Mutations in a nanobody designed against ClpS

The target was the bacterial ATP-dependent Clp protease adapter protein ClpS.

Target sequence: MSKQKELFANEEIAEAEKTKLQPPPMYKVVLNNDDYTPMEFVVEVLQKFFGMDLDKATQVMLSVHYSGKGVCGTFTAEIAETKVVQVNTYARNNEHPLLCTMEKA

Starting nanobody, numbered sequentially and not by an antibody scheme: EVQLVESGGGLVQPGRSLTLSCAASGSISSYPIMGWYRQAPGKQRELVAAIARSVAFYADSVKGRFTISRDNAKNSIYLQMNSLRPEDTALYYCARDAFMHGEPDYWGQGTQVTVSS

Backbone model:
Amino acid sequence: MSKQKELFANEEIAEAEKTKLQPPPMYKVVLNNDDYTPMEFVVEVLQKFFGMDLDKATQVMLSVHYSGKGVCGTFTAEIAETKVVQVNTYARNNEHPLLCTMEKA
Amino acid sequence: EVQLVESGGGLVQPGRSLTLSCAASGSISSYPIMGWYRQAPGKQRELVAAIARSVAFYADSVKGRFTISRDNAKNSIYLQMNSLRPEDTALYYCARDAFMHGEPDYWGQGTQVTVSS
Repeated sequence: MSKQKELFANEEIAEAEKTKLQPPPMYKVVLNNDDYTPMEFVVEVLQKFFGMDLDKATQVMLSVHYSGKGVCGTFTAEIAETKVVQVNTYARNNEHPLLCTMEKA
Repeated sequence: EVQLVESGGGLVQPGRSLTLSCAASGSISSYPIMGWYRQAPGKQRELVAAIARSVAFYADSVKGRFTISRDNAKNSIYLQMNSLRPEDTALYYCARDAFMHGEPDYWGQGTQVTVSS
């Protein structure tokens, strides 16, 4: 193996070890704007699945509407994945196209 | 079924203040978003500020200078504009938006604000 490949492999190992020694990565759970979901439904989702009071839920809904997306919370990967599935399933059961996603914080 | 009437525009010097009012004939409480938009000559209409219930949202260009408010007893919204700049010169519209889709469903006729030295 060339010295550059050994150095590159050592950097990958060091990055992996550094990652294992740090707190788990956190993810933002995000609602994305669309043209069809009612504002009241967005507020309901934020209260139901993220425990927001009415003022906070309204603030996030306005961010979804005017900025294209709104952050619902920051969680570990497993919890974020659960929230995404819960919200999207709830939206589809209510026949709304509201899309919940996650992205690394 | 919702009529919106703006007032309070005028000619002011830079650095001064002005308060716009919007009287509504239909309900503006709860989740219909009430908003102020502006259109400068040759430019697209843009959001200035919005309010739903007691929660406000501001365009970056006006944060810290403008304040939107609502008085449910008067069925009115207001825009307090402080530290006015020539770039704030525009026709200001009151609007109501009831859905997540991007366009208000009711508009006022507009009130002119001119900021010049």

All structures and effects on binding were computed, and none was measured by experiment.

1. R53G was predicted to lower affinity for the target. The arginine, in the binder's CDR2, had rested against L54 of ClpS, a contact that glycine had no side chain to supply. Its loss may explain the result, although the mutant could not be reliably placed on the target. The starting design was kept.

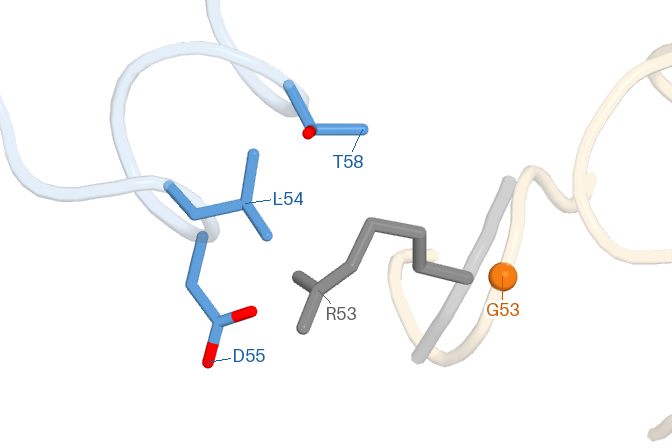
R53G near target residues L54, D55 and T58, with the old side chain in gray, the new one in orange and the target's residues in blue. Throughout, dashed lines are the polar contacts of just the one model drawn; the text counts only contacts that most of the models share.

2. With H101Y, the binder was expected to bind about as tightly as before. The CDR3 histidine had lain against target D35, whereas the tyrosine only grazed target Y36 and T37. Binder I33 and M100 also lost contacts, including a backbone hydrogen bond from M100 to target H65. The contacts did not explain why this cost so little, and the mutation was not adopted.

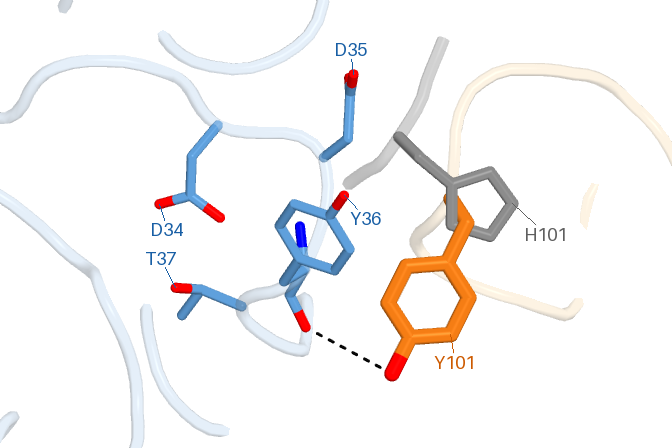
H101Y with target residues D34, D35, Y36 and T37.

3. The mutant carrying Y31K, A50R and F99I fell far below the starting design in predicted binding and was discarded. Binder Y31 had contacted target E40, A50 had sat against target Y66, and F99 had brushed target M39 and H65. No dependable complex emerged. A long, charged arginine may have crowded Y66, but its effect could not be separated from the others.

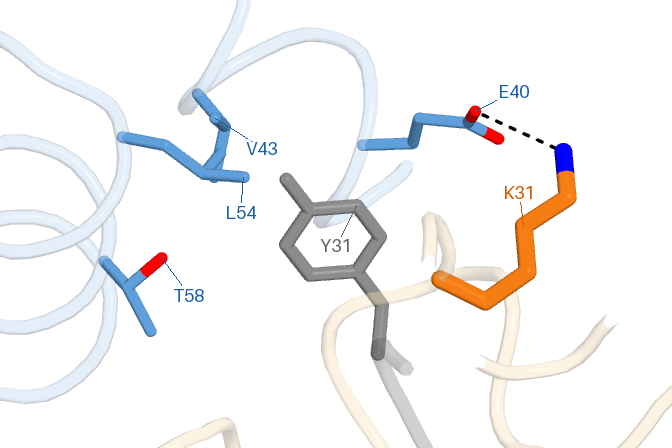
Y31K with target residues E40, V43, L54 and T58.

4. Together, I33T, V55G and A98S decreased predicted affinity and were not kept. In CDR1, I33 had met target M39, L62, H65 and Y66, while V55 in CDR2 had lain along the target helix at D55, T58, Q59 and L62. Binder A98 had scarcely reached target M39. Loss of nonpolar surface was a plausible cause, though the mutant's position remained uncertain.

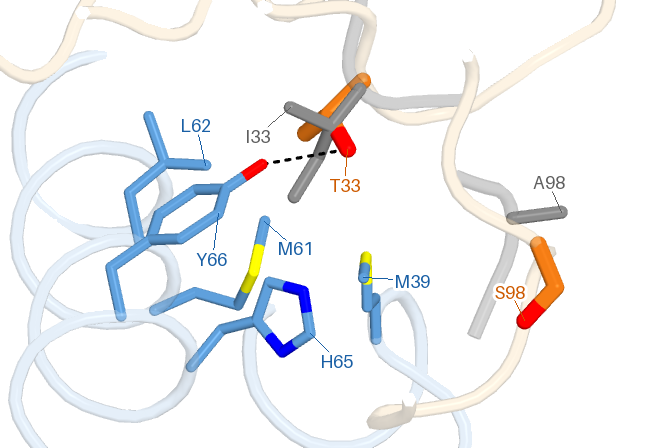
I33T and A98S with target residues M39, M61, L62, H65 and Y66.

5. With M100G, the binder was expected to bind far more tightly, and this mutant became the best design so far. The CDR3 methionine had nestled among target T37, M39, M61, V64 and H65. Glycine made only glancing contact with target D34, D35, M39 and H65, and binder H101 lost its contact with D35. These losses did not explain the gain. Removing the long side chain may have let the loop settle differently.

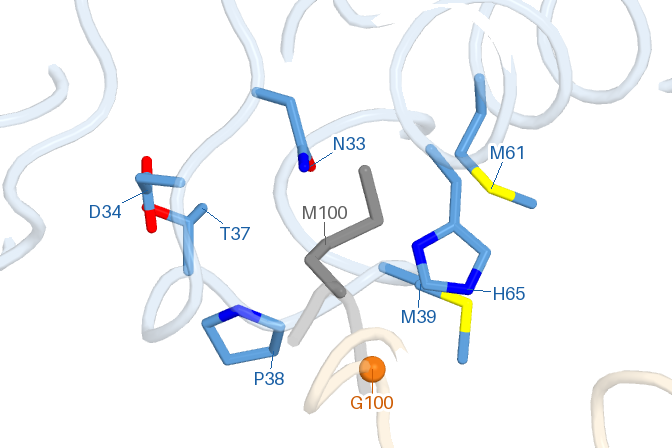
M100G with target residues including T37, M39, M61 and H65.

6. The binder carrying I33Y, A50F and G102Q greatly underperformed the best design so far in modelled binding and was set aside. Binder I33 and A50 had both contacted target Y66, while G102 had lightly touched target H65. New aromatic rings beside the same tyrosine could have overfilled the space, but there was no reliable structure to confirm this or to single out one mutation.

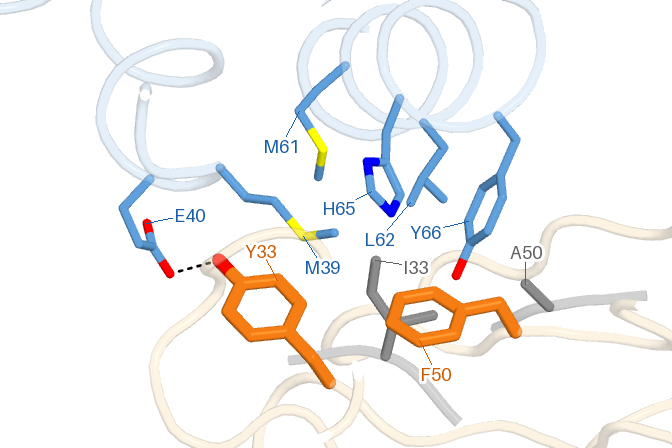
I33Y and A50F with target residues including M39, L62, H65 and Y66.

7. V55Y sharply decreased predicted affinity, so valine was retained. Its compact, branched side chain had fitted against target D55, T58, Q59 and L62, spanning successive turns of a helix. The tyrosine mutant had no convincing bound arrangement, suggesting that this helix lay too close to admit a large ring.

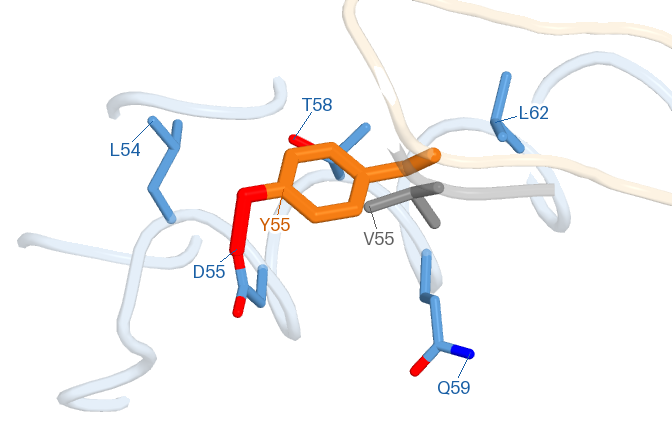
V55Y with target residues L54, D55, T58, Q59 and L62.

8. With I33M, the binder was expected to bind less tightly, and isoleucine stayed. Methionine still reached target M39 and Y66 but no longer L62. The backbones of binder G100 and G102 gained hydrogen bonds to target M39 and H65, respectively, while binder D97 lost its bond to H65. The flexible, unbranched side chain apparently filled this site less well.

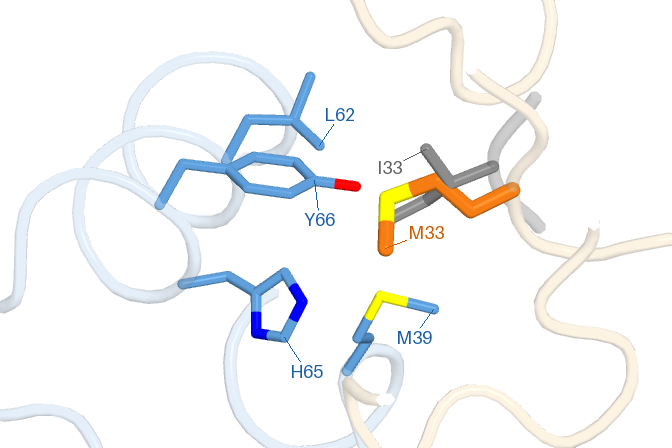
I33M with target residues M39, L62, H65 and Y66.

9. The mutant carrying Y31I, F57Y and G100T outperformed the best design so far in predicted binding and replaced it. In CDR2, Y57 preserved the ring's contacts with target L62, S63 and Y66 and added a hydrogen bond to S67, as its hydroxyl would allow. Binder T100 skimmed target D35 and Y36, and position 31 had no consistent contact before or after. The new bond offered a likely explanation, but no mutation was tested alone.

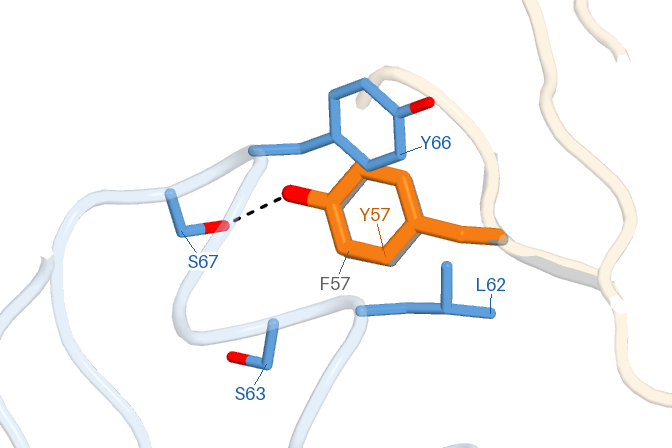
F57Y with target residues L62, S63, Y66 and S67.

10. Combining R53K, Y57F and G102S was predicted to reduce affinity, and none was carried forward. Lysine made slighter contact with target L54 than arginine had, phenylalanine kept the ring contacts but lost the bond to target S67, and serine only brushed target D35. The result was consistent with a useful hydroxyl at binder position 57, without isolating its contribution.

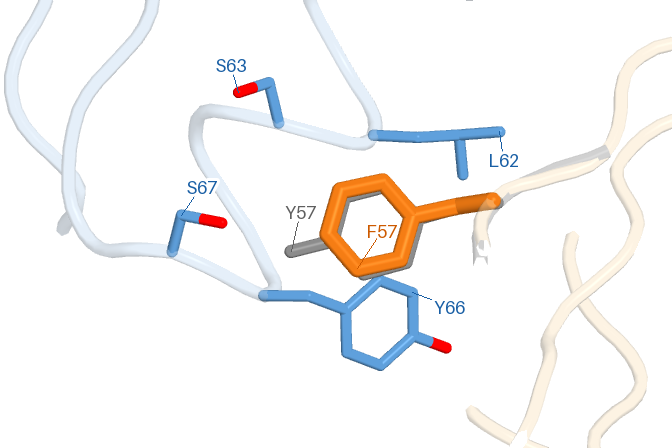
Y57F with target residues L62, S63, Y66 and S67.

11. With F99Y, the binder was expected to bind more tightly, making this the best design so far. The CDR3 phenylalanine had leaned on target E40, whereas tyrosine settled among target P38, M39, V42, M61 and H65, partly where the binder's original M100 had been. This largely nonpolar pocket probably suited an aromatic ring better than the acidic glutamate did. No hydrogen bond was seen that would explain why the hydroxyl favored the move.

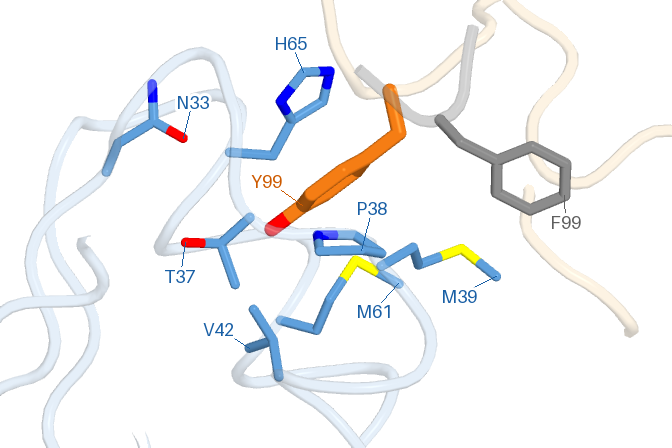
F99Y with target residues including P38, M39, V42, M61 and H65.

12. The binder carrying A50F fell far short of the best design so far in computed binding and was dropped. The framework alanine had sat against target Y66, and its replacement left no trustworthy model of the complex. Here the mutation stood alone, supporting the inference that Y66 left room for only a small side chain, as the combinations containing A50R and A50F had suggested.

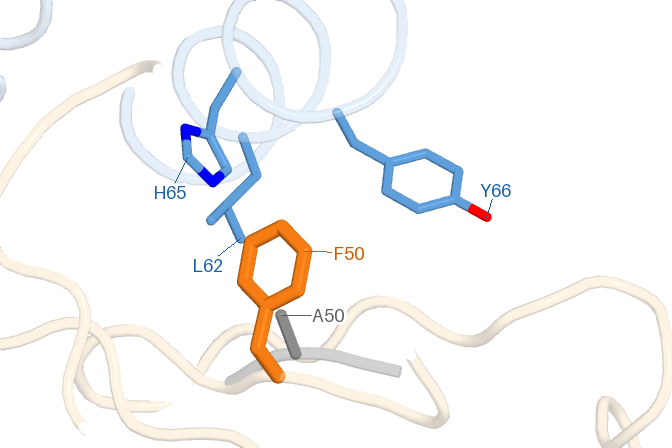
A50F with target residues L62, H65 and Y66.

13. I33L lowered predicted affinity and was not adopted. Leucine touched the same target residues, M39, L62 and Y66, and binder R53 gained a hydrogen bond to target T58. However, binder D97 and Y99 no longer rested against target H65. Moving the branch point of the side chain thus seemed enough to disturb the neighboring CDR3.

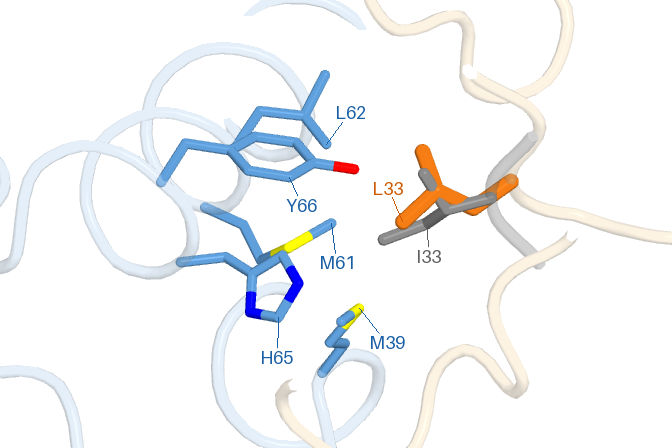
I33L with target residues M39, M61, L62, H65 and Y66.

14. With I33L, H101K and G102Y, the binder was expected to bind far less tightly, and the mutant was rejected. Leucine lacked the contact with target Y66, lysine lacked the backbone hydrogen bond from position 101 to target D35, and the new tyrosine lay against D35. Binder D97 also lost its bond to target Y66, and Y99 exchanged target P38 for E40. The drop exceeded that for I33L alone, implicating the CDR3 mutations.

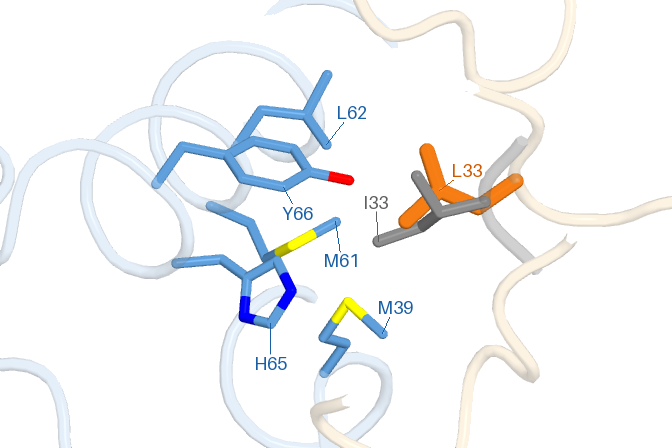
I33L in the triple mutant, with target residues M39, M61, L62, H65 and Y66.

15. The P32A mutant underperformed the best design so far in predicted binding, so proline was kept. The proline had only grazed target M39, alanine made no lasting contact, and binder I33 gained a contact with target M61. These changes explained little, although the rigid proline may have helped to shape CDR1.

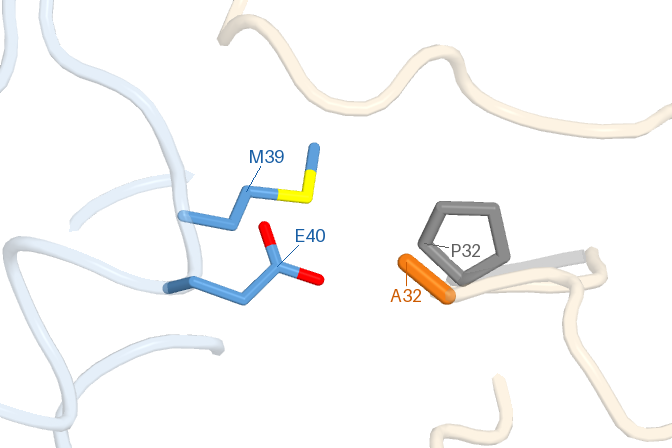
P32A with target residues M39 and E40.

16. G102Y alone greatly decreased predicted affinity and was discarded. Tyrosine made fuller contact with target D35 than glycine had, but binder I33 lost target Y66, D97 no longer lay against target H65, and Y99 again traded target P38 for E40. The added bulk, or the loss of glycine's backbone freedom, probably shifted CDR3 at the expense of more valuable contacts.

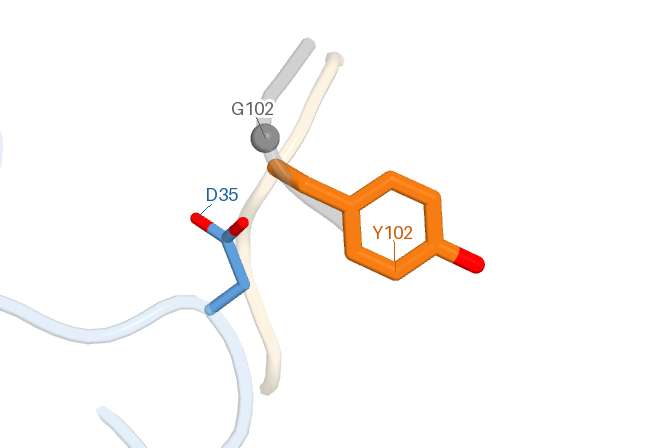
G102Y with target residue D35.

17. With I33A, the binder was expected to bind less tightly, and isoleucine was retained. Alanine hardly reached target M39, L62 and Y66, and binder Y99 lost its contacts with target M39, M61 and H65. Binder R53 gained a salt bridge to target E40 and a hydrogen bond to T58, but these polar interactions apparently could not offset a looser nonpolar core.

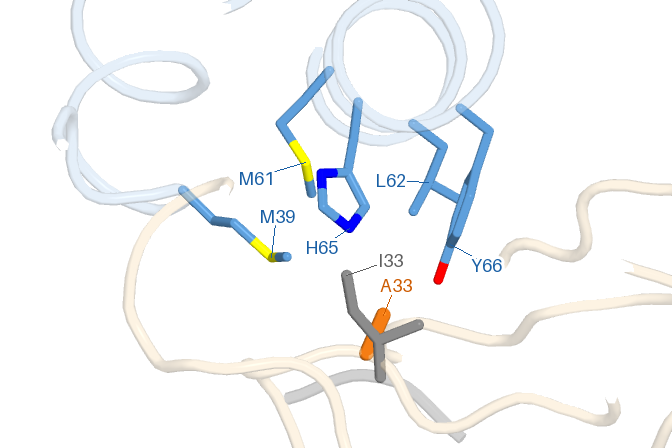
I33A with target residues M39, M61, L62, H65 and Y66.

18. The binder carrying T100A trailed the best design so far in modelled binding and was not kept. Threonine had lain against the target loop at D35 and Y36, whereas alanine contacted target M39. Binder D97 lost its close fit with target H65 and its bond to Y66, and binder Y99 lost target P38. With Y99 in the pocket, threonine may have braced CDR3 against the loop.

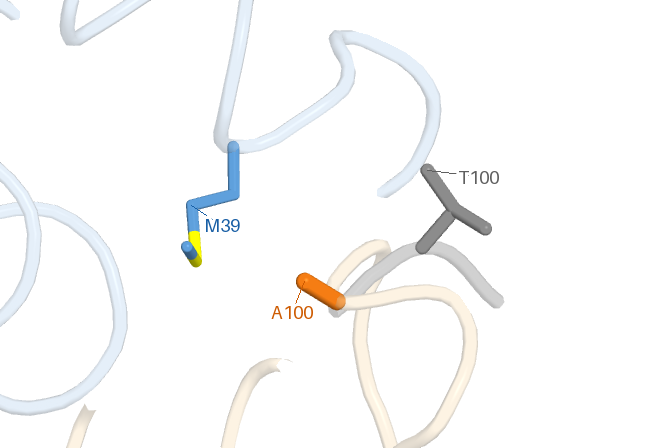
T100A with target residue M39, the old binder being superimposed on the new pose.

The best design overall came from mutant 11 and was predicted to bind far better than the starting nanobody. It carried Y31I, F57Y, F99Y and M100T, the last reached by way of glycine.

Final sequence: EVQLVESGGGLVQPGRSLTLSCAASGSISSIPIMGWYRQAPGKQRELVAAIARSVAYYADSVKGRFTISRDNAKNSIYLQMNSLRPEDTALYYCARDAYTHGEPDYWGQGTQVTVSS

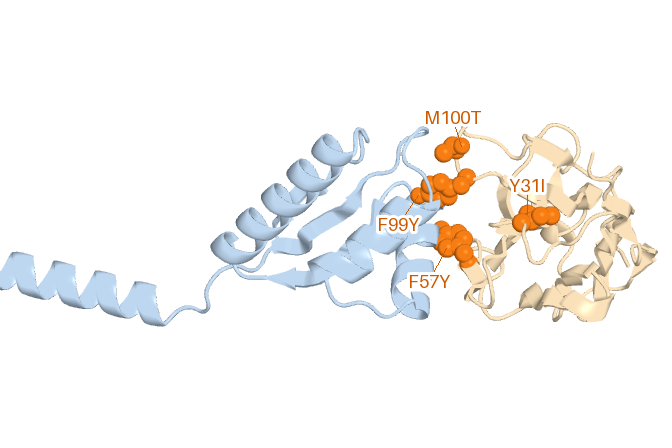
The final complex, with the target in pale blue, the binder in pale orange and the side chains that differ from the start as orange spheres.

The predictions favored a binder that closely covered the ClpS surface around M39, M61, L62, H65 and Y66. At binder position 33, isoleucine was preferred to methionine, leucine and alanine, so shape appeared to matter as well as hydrophobicity. Tyrosine was preferred to phenylalanine at position 99, where it entered the pocket lined by target P38, M39, V42, M61 and H65. Tyrosine also seemed to suit position 57, covering target L62 and Y66 while bonding to S67, although that evidence came only from combined mutations.

Around this core, the predictions favored a small alanine at binder position 50, a compact valine at 55, arginine at 53 and proline at 32. In CDR3 they favored glycine over tyrosine at 102 and a modest residue at 100, where glycine surpassed methionine and, in a later background, threonine surpassed alanine. Binder D97, which was never varied, supplied hydrogen bonds to target H65 and Y66, and the backbone of H101 bonded to that of target D35.

The changes most clearly disfavored were large aromatic side chains at binder positions 50, 55 and 102. New peripheral contacts, even hydrogen bonds or a salt bridge, did not improve predicted binding when they came with a loosening of binder I33, D97 or Y99 from the target.